User: The target is a bacterial toxin, or one domain of it: MQTSPAIPRREDNPCPSPIAAWQQLMTYLLEKHYGLMLNDTPFCEENVIQEHIDAGITLVNAVNFLVEKYELVRIDRDGFNWQEQSPFLTAVDVLRARRATGLLKA

The starting nanobody is: QLQLVESGGGLVQAGGSLRLSCTASGSYEEIGWFRQGPGKEREFVASIRASDGSTYYVDSVKGRFTISRDNAKNTLYLQMNSLKSEDTAVYYCAALARIGNVAIRHWGKGTRVTVSS

Predicted starting complex, target first:
């Protein structure tokens, strides 16, 4: 007896692989907040992204590793004040990135 | 690669004066001084914005410390007057510089200032 398959819904943004989702989000976050291209980081390599995913490292922590290691400073703020403000990404930044890239849509 | 080299630290009696120097190897958007006292976190002291020369000071040093620079020598100075024992710290030169669109904090190795009573 064959069960009918669930009818897949067409989505505005197809469900990408975990690597593709990381590539889209990291590209947005790095450029918007730090002016950094993904290709200038180790995460241009898919195997590096996969290693982080396999290790259970979150995307926000992976980016914040780069921020700490390279002493990056946020560039997306009016009144840029590097001496007093945290340079790190927050959960709000990631949620905004998911909305901006369409990765919250199902 | 921006490099920052500090000098001018030493031992000085309370009420005395000392001038720190920091020579930068390249361009920056903002440059200044931080310090870390015994058992304390590193704290901001003073800075200059390169574009317009605006200066900023933490309240505890206002009126006693003066930040300035000699652009021909690419050298930053901190004139520290009326020194107090609480000014004892390692003083770090720090600069904000861009590589392309990326803004990066750069640190010197520090110079020690000890204010004795």
């Amino acid at each position: 007896m064959q069960t009918s398959p669930a009818i897949p819904r067409r989505e505005d943004n197809p469900c990408p692989s975990p690597i593709a989702a990381w590539q889209q989000l990291m590209t947005y976050l790095l450029e918007k907040h730090y002016g950094l291209m993904l290709n200038d980081t180790p995460f241009c390599e898919e195997n590096v992204i996969q290693e982080h995913i396999d290790a259970g490292i979150t995307l926000v922590n992976a980016v914040n590793f780069l921020v700490e290691k390279y002493e990056l400073v946020r560039i997306d703020r009016d009144g840029f004040n590097w001496q007093e403000q945290s340079p790190f990404l927050t959960a709000v930044d990631v949620l905004r990135a998911r909305r901006a890239t369409g990765l919250l849509k199902a | 690669q921006l490099q920052l080299v500090e000098s001018g630290g030493g031992l000085v009696q309370a009420g005395g004066s000392l001038r720190l120097s920091c020579t930068a190897s390249g361009s920056y958007e903002e440059i200044g001084w931080f310090r870390q006292g015994p058992g304390k976190e590193r704290e901001f002291v003073a800075s200059i914005r390169a574009s317009d020369g605006s200066t900023y000071y933490v309240d505890s040093v206002k009126g006693r410390f003066t930040i300035s620079r000699d652009n021909a020598k690419n050298t930053l100075y901190l004139q520290m007057n009326s020194l107090k024992s609480e000014d004892t710290a390692v003083y770090y030169c720090a600069a904000l510089a861009r590589i392309g669109n990326v803004a990066i904090r750069h640190w010197g190795k520090g110079t020690r200032v000890t204010v004795s009573s």

Model: All structures here are modeled, so every effect on binding is a prediction rather than a measurement.

User: What happens if the nanobody takes Ser47 to Leu and Ile104 to Val?

Model: The candidate ranks about the same, so the starting nanobody remains the reference. Ser47 only grazes the toxin's Gln83, whereas the larger Leu rests against both Phe80 and Gln83, to no evident benefit. Val104, one carbon smaller than Ile, keeps the contact with target Glu71.

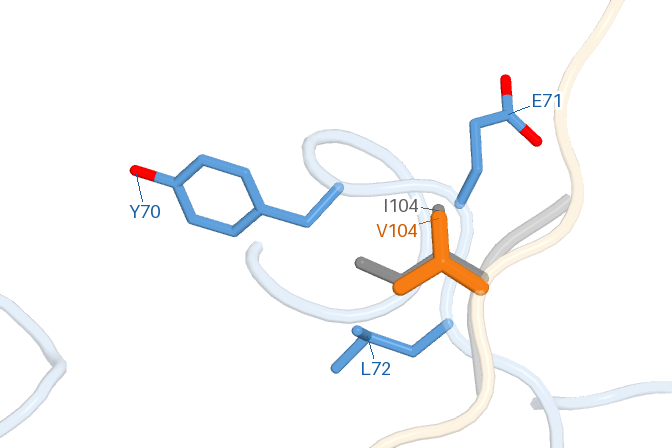
Ile104 to Val beside target Tyr70, Glu71 and Leu72, with the old side chain gray, the new one orange and the target blue. These views use one predicted model apiece and draw its polar contacts as dashes; the text counts only contacts that most of the models share.

User: What about Ala103 to Asp with Arg105 to Lys?

Model: Predicted affinity decreases sharply. In the reference, these positions form backbone hydrogen bonds with target Val73 and Glu71. Arg105 also makes a salt bridge to that glutamate and lies against target Val73 and Trp82. Lys keeps the charge but lacks arginine's flat guanidinium group, which may matter, although the candidate has no reliable pose to inspect.

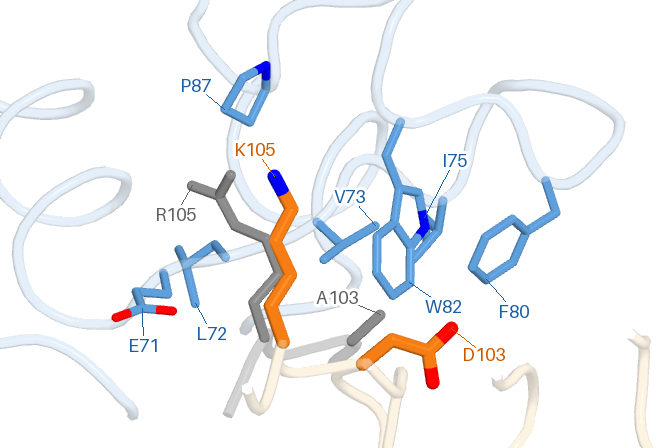
Ala103 to Asp and Arg105 to Lys near target Glu71, Val73 and Trp82.

User: And Glu30 to Leu with Arg98 to Gln?

Model: This candidate ranks far worse and cannot be placed with confidence. Glu30 hydrogen-bonds to the toxin's Trp82 and Gln83, which a leucine side chain cannot do, while Arg98 only brushes target Ile75. Their effects cannot be separated here.

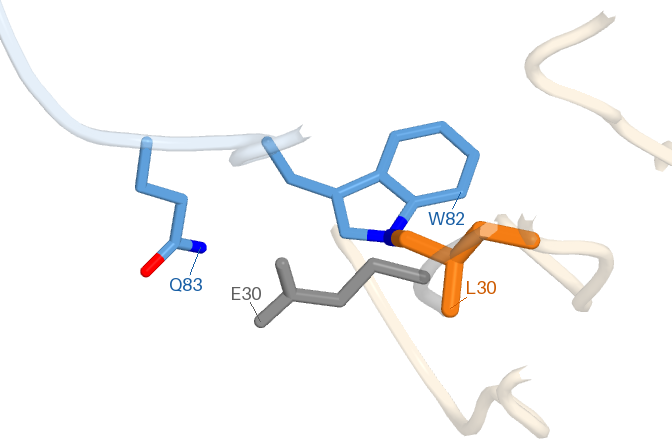
Glu30 to Leu beside target Trp82 and Gln83.

User: How do Glu30 to Ile and Ile104 to Arg fare?

Model: They rank far worse, with no dependable pose. Ile removes the hydrogen-bonding group at 30, and Arg replaces a branched hydrocarbon lying against target Glu71. Opposite charges might seem a good match, but nothing shows that they pair.

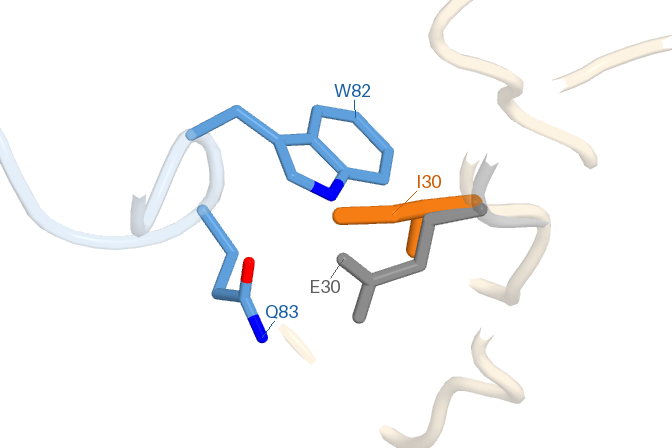
Glu30 to Ile, overlaid on the reference pose, near target Trp82 and Gln83.

User: What about Glu30 to Asn with Ala103 to Arg?

Model: Predicted affinity increases, and both mutations enter the reference. Asn30 keeps the hydrogen bond and packing with target Trp82 but gives up the bond to Gln83. Arg103 retains the backbone bond to target Val73, now leans on that residue too, and hydrogen-bonds to the backbone of neighboring Arg74. Its longer reach plausibly helps, though neither mutation is tested alone.

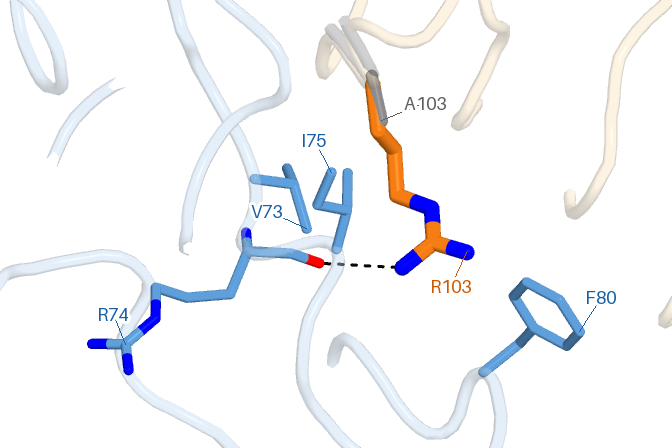
Ala103 to Arg beside target Val73, Arg74 and Ile75.

User: From there, what do Arg98 to Leu and Arg103 to Ile do?

Model: They greatly decrease predicted affinity and leave the pose uncertain. Arg98 has little contact to lose, but Ile103 cannot reproduce arginine's hydrogen bond to the backbone of target Arg74. Its branching close to the main chain may also fit poorly.

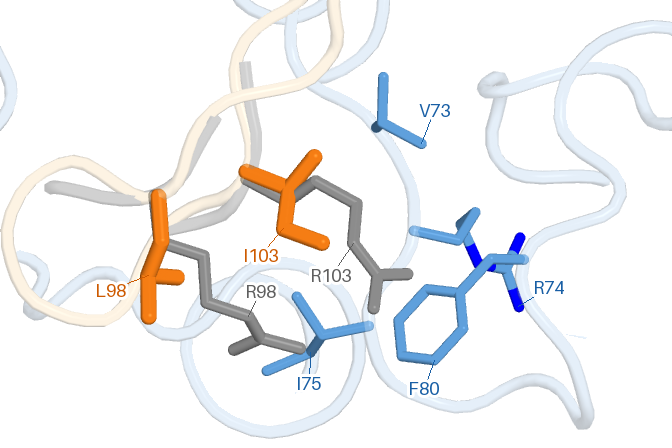
Arg98 to Leu and Arg103 to Ile, overlaid on the reference pose, near target Val73, Arg74 and Ile75.

User: And Ala95 to Arg with Asn101 to Asp?

Model: The ranking is far worse, and no trustworthy pose emerges. Ala95 skims the toxin's Trp82, and Asn101 its Tyr34, Gly35 and Ile75. Both mutations add a charge, but such faint contacts do not explain the drop.

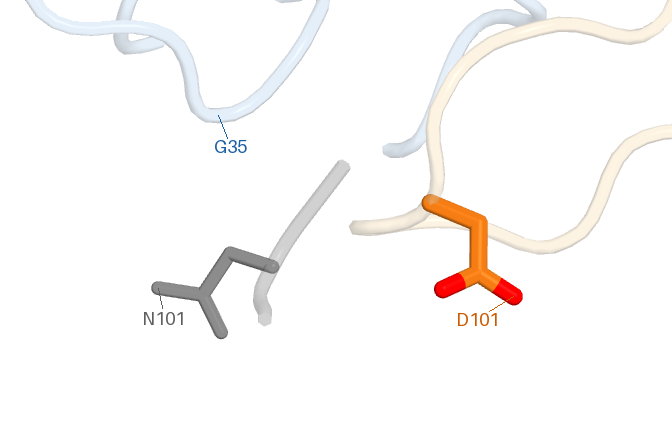
Asn101 to Asp, overlaid on the reference pose, near target Gly35.

User: What about Glu29 to Met, Gly32 to Leu and Tyr56 to Lys?

Model: Predicted affinity decreases steeply, with no reliable placement. Glu29 and Gly32 make no lasting target contact, and Tyr56 hardly reaches the toxin's Gln83, so the contacts leave this unexplained.

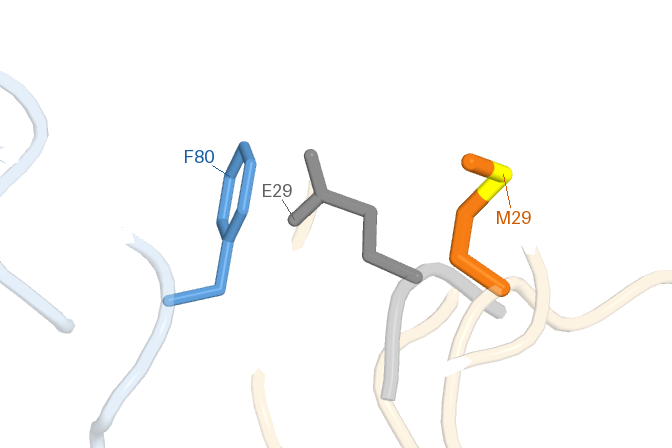
Glu29 to Met, overlaid on the reference pose, near target Phe80.

User: How about Asn101 to Tyr and Val102 to Tyr?

Model: This pair ranks far worse. In the reference, Val102 sits against target Leu36, and Asn101 lightly meets the adjacent Gly35. Two aromatic rings may crowd this toxin loop, but the pose is too uncertain to confirm it.

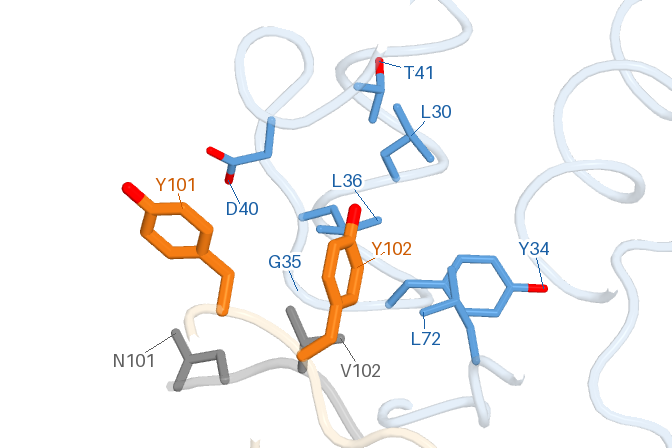
Asn101 to Tyr and Val102 to Tyr, overlaid on the reference pose, near target Tyr34, Gly35 and Leu36.

User: What follows from Leu96 to Ile, Arg98 to Gln and Asn101 to Ser?

Model: The candidate ranks better and becomes the reference. The small Ser101 settles against target Gly35 and hydrogen-bonds to its backbone, where Asn made only glancing contact. Ile96 stays on target Val73, but both it and the nanobody's Arg105 lose contact with target Trp82. Gln98 gives up arginine's faint touch on target Ile75. The new bond may contribute, but the gain belongs to the three mutations together.

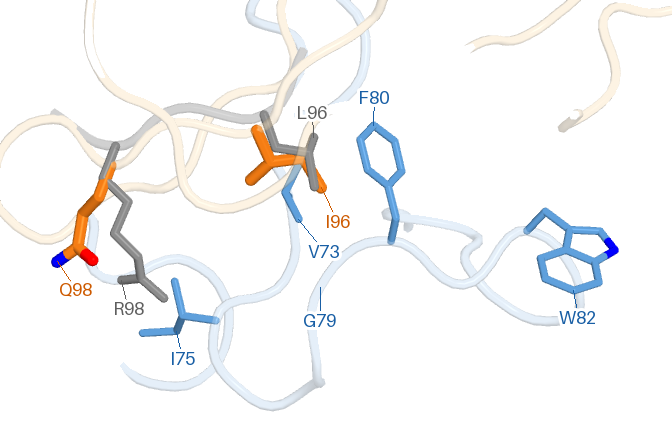
Leu96 to Ile and Arg98 to Gln near target Val73, Ile75 and Trp82.

User: And Ile104 to Tyr with Arg105 to Ala?

Model: There is a large decrease in predicted affinity. Tyr104 lies against target Leu72 instead of Glu71, and the nanobody's Ser101 loses its packing against target Gly35. Ala105 keeps the backbone bond to target Glu71, which suggests that this bond alone is not enough and the side chains matter too.

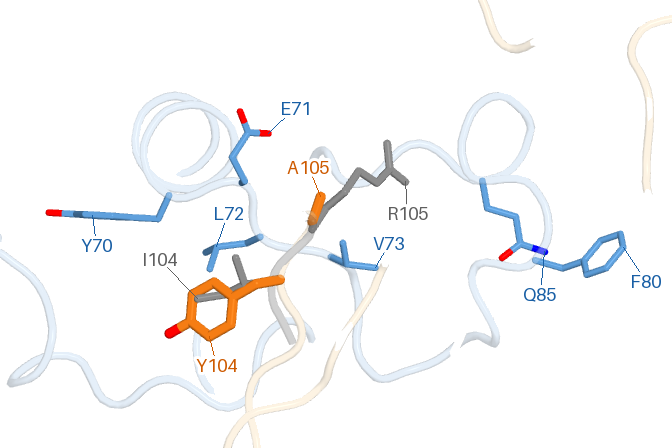
Ile104 to Tyr and Arg105 to Ala near target Glu71, Leu72 and Val73.

User: What about Ile96 to Leu, Ser101 to Arg and Arg103 to Ala?

Model: Together they rank far worse, without a credible pose. Leu96 restores a residue that earlier met target Val73, as Ile does. Ala103 removes the side chain reaching target Val73, Arg74 and Ile75, while Arg101 puts bulk and charge where serine fits against target Gly35. Either change could be costly.

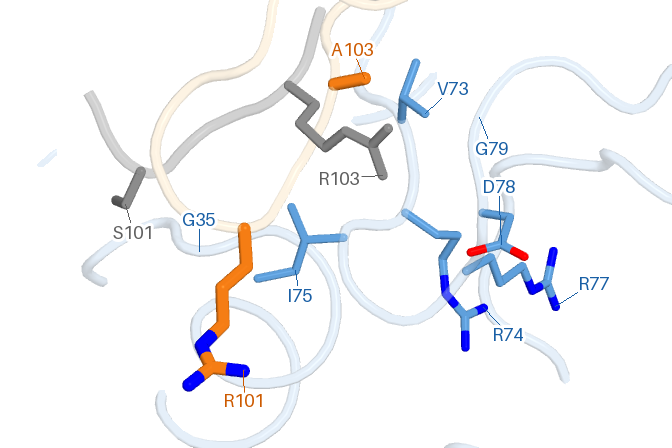
Ser101 to Arg and Arg103 to Ala, overlaid on the reference pose, near target Gly35, Val73 and Ile75.

User: How do Asn30 to Ile and Ile96 to Val compare?

Model: Predicted affinity is essentially unchanged, so the reference stays. Position 30 trades its current contact, target Phe80, for Gly79 and Trp82, and Val96 touches target Trp82 as well as Val73. Ile30 is tolerated in this setting, so its earlier poor showing does not establish a need for a polar residue there.

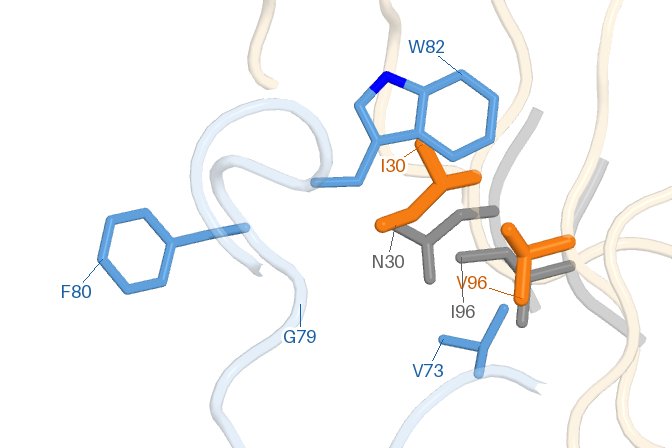
Asn30 to Ile and Ile96 to Val near target Val73, Gly79, Phe80 and Trp82.

User: And Gly32 to Ser, Ser47 to Ala and Arg103 to His?

Model: This candidate ranks far worse, and its placement is unresolved. Of the three original residues, only Arg103 steadily contacts the toxin, from Val73 to Ile75. A shorter, rigid histidine may follow that stretch poorly, though the other mutations could act indirectly.

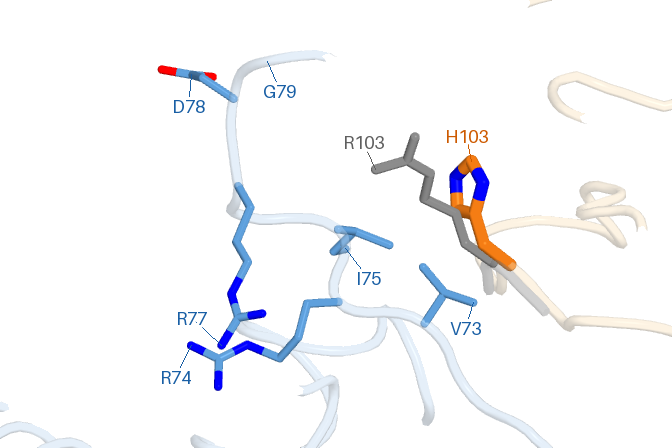
Arg103 to His beside target Val73, Arg74 and Ile75.

User: What about Ser47 to Tyr, Arg103 to Ser and Arg105 to Glu?

Model: Predicted affinity decreases greatly, with no convincing pose. Ser103 is probably too short to cover target Val73 and Ile75. Glu105 brings a negative charge to a position whose backbone pairs with target Glu71, so repulsion is possible. Tyr47 adds bulk where serine has no stable contact.

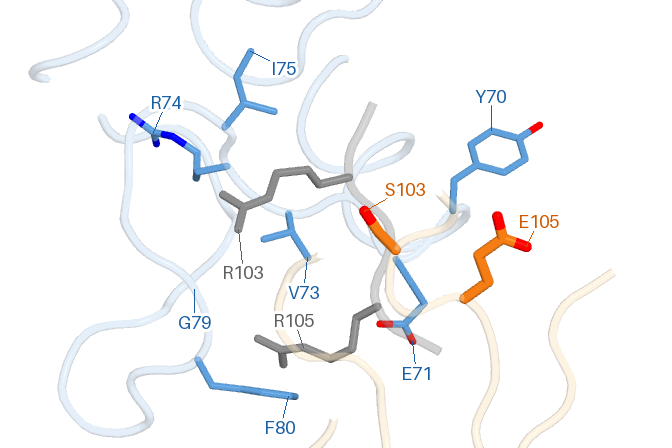
Arg103 to Ser and Arg105 to Glu, overlaid on the reference pose, near target Glu71, Val73 and Ile75.

User: And Ser101 to Asn with Arg103 to Leu?

Model: Predicted affinity increases, making this the reference. Leu103 loses the hydrogen bond to target Arg74, but keeps the backbone bond to Val73 and the packing on Val73 and Ile75, and adds Trp82. Asn101 gives up serine's bond to target Gly35. Elsewhere, the nanobody's Glu29 gains contact with target Trp82, and its Asn30 and Ser47 with target Gln83. Leucine's fit among nonpolar side chains may outweigh the lost bonds, though its effect is not isolated.

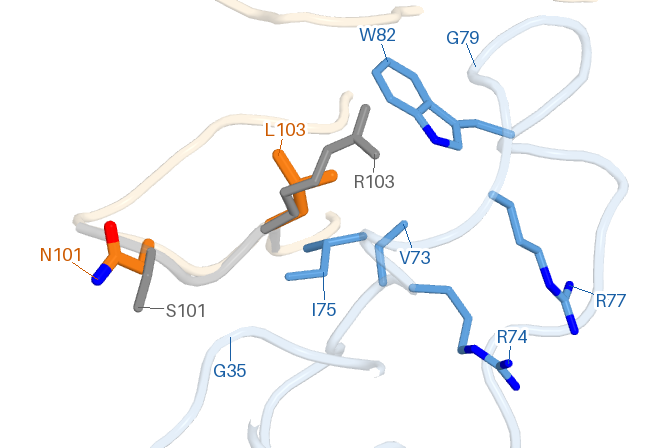
Ser101 to Asn and Arg103 to Leu near target Gly35, Val73, Ile75 and Trp82.

User: Which candidate ranks best overall?

Model: That one, which ranks far better than the start and has a confidently predicted interface. It carries Glu30 to Asn, Leu96 to Ile, Arg98 to Gln and Ala103 to Leu: QLQLVESGGGLVQAGGSLRLSCTASGSYENIGWFRQGPGKEREFVASIRASDGSTYYVDSVKGRFTISRDNAKNTLYLQMNSLKSEDTAVYYCAAIAQIGNVLIRHWGKGTRVTVSS

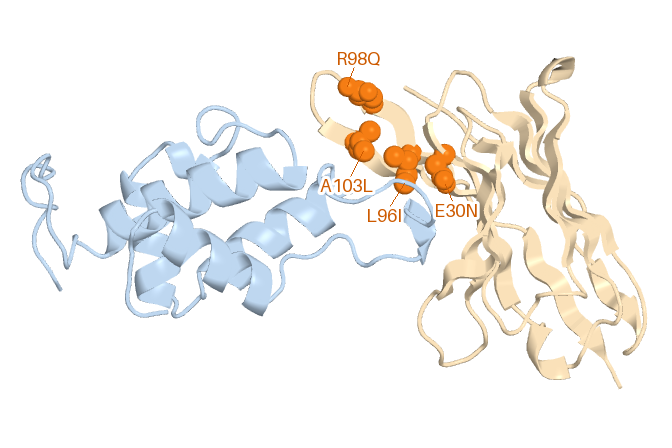
The whole final complex, with the toxin pale blue, the nanobody pale orange and side chains that differ from the start as orange spheres.

User: What does this target want from a binder?

Model: The predictions favor backbone pairing of nanobody positions 103 and 105 with target Val73 and Glu71, surrounded by aliphatic side chains. Leu103 and Ile96 cover target Val73 and Trp82, Val102 meets target Leu36, and Ile104 meets target Glu71. Position 103 seems to need reach without early branching, as Leu and Arg provide.

Polar and aromatic groups complete the modeled interface. The nanobody's Asn30, Arg105 and Ala94 backbone hydrogen-bond to target Gln83, which its Phe34 and Phe44 flank. Its Tyr56 and Trp107 bond to target Glu84 and Glu71, respectively.

The predictions disfavor replacing Arg105, putting Tyr or Arg at 101 or 104, putting Tyr at 102, and changing 103 to Asp, Ile, His or Ser, or back to Ala. Each of these comes with other mutations, so they are cautions rather than isolated effects.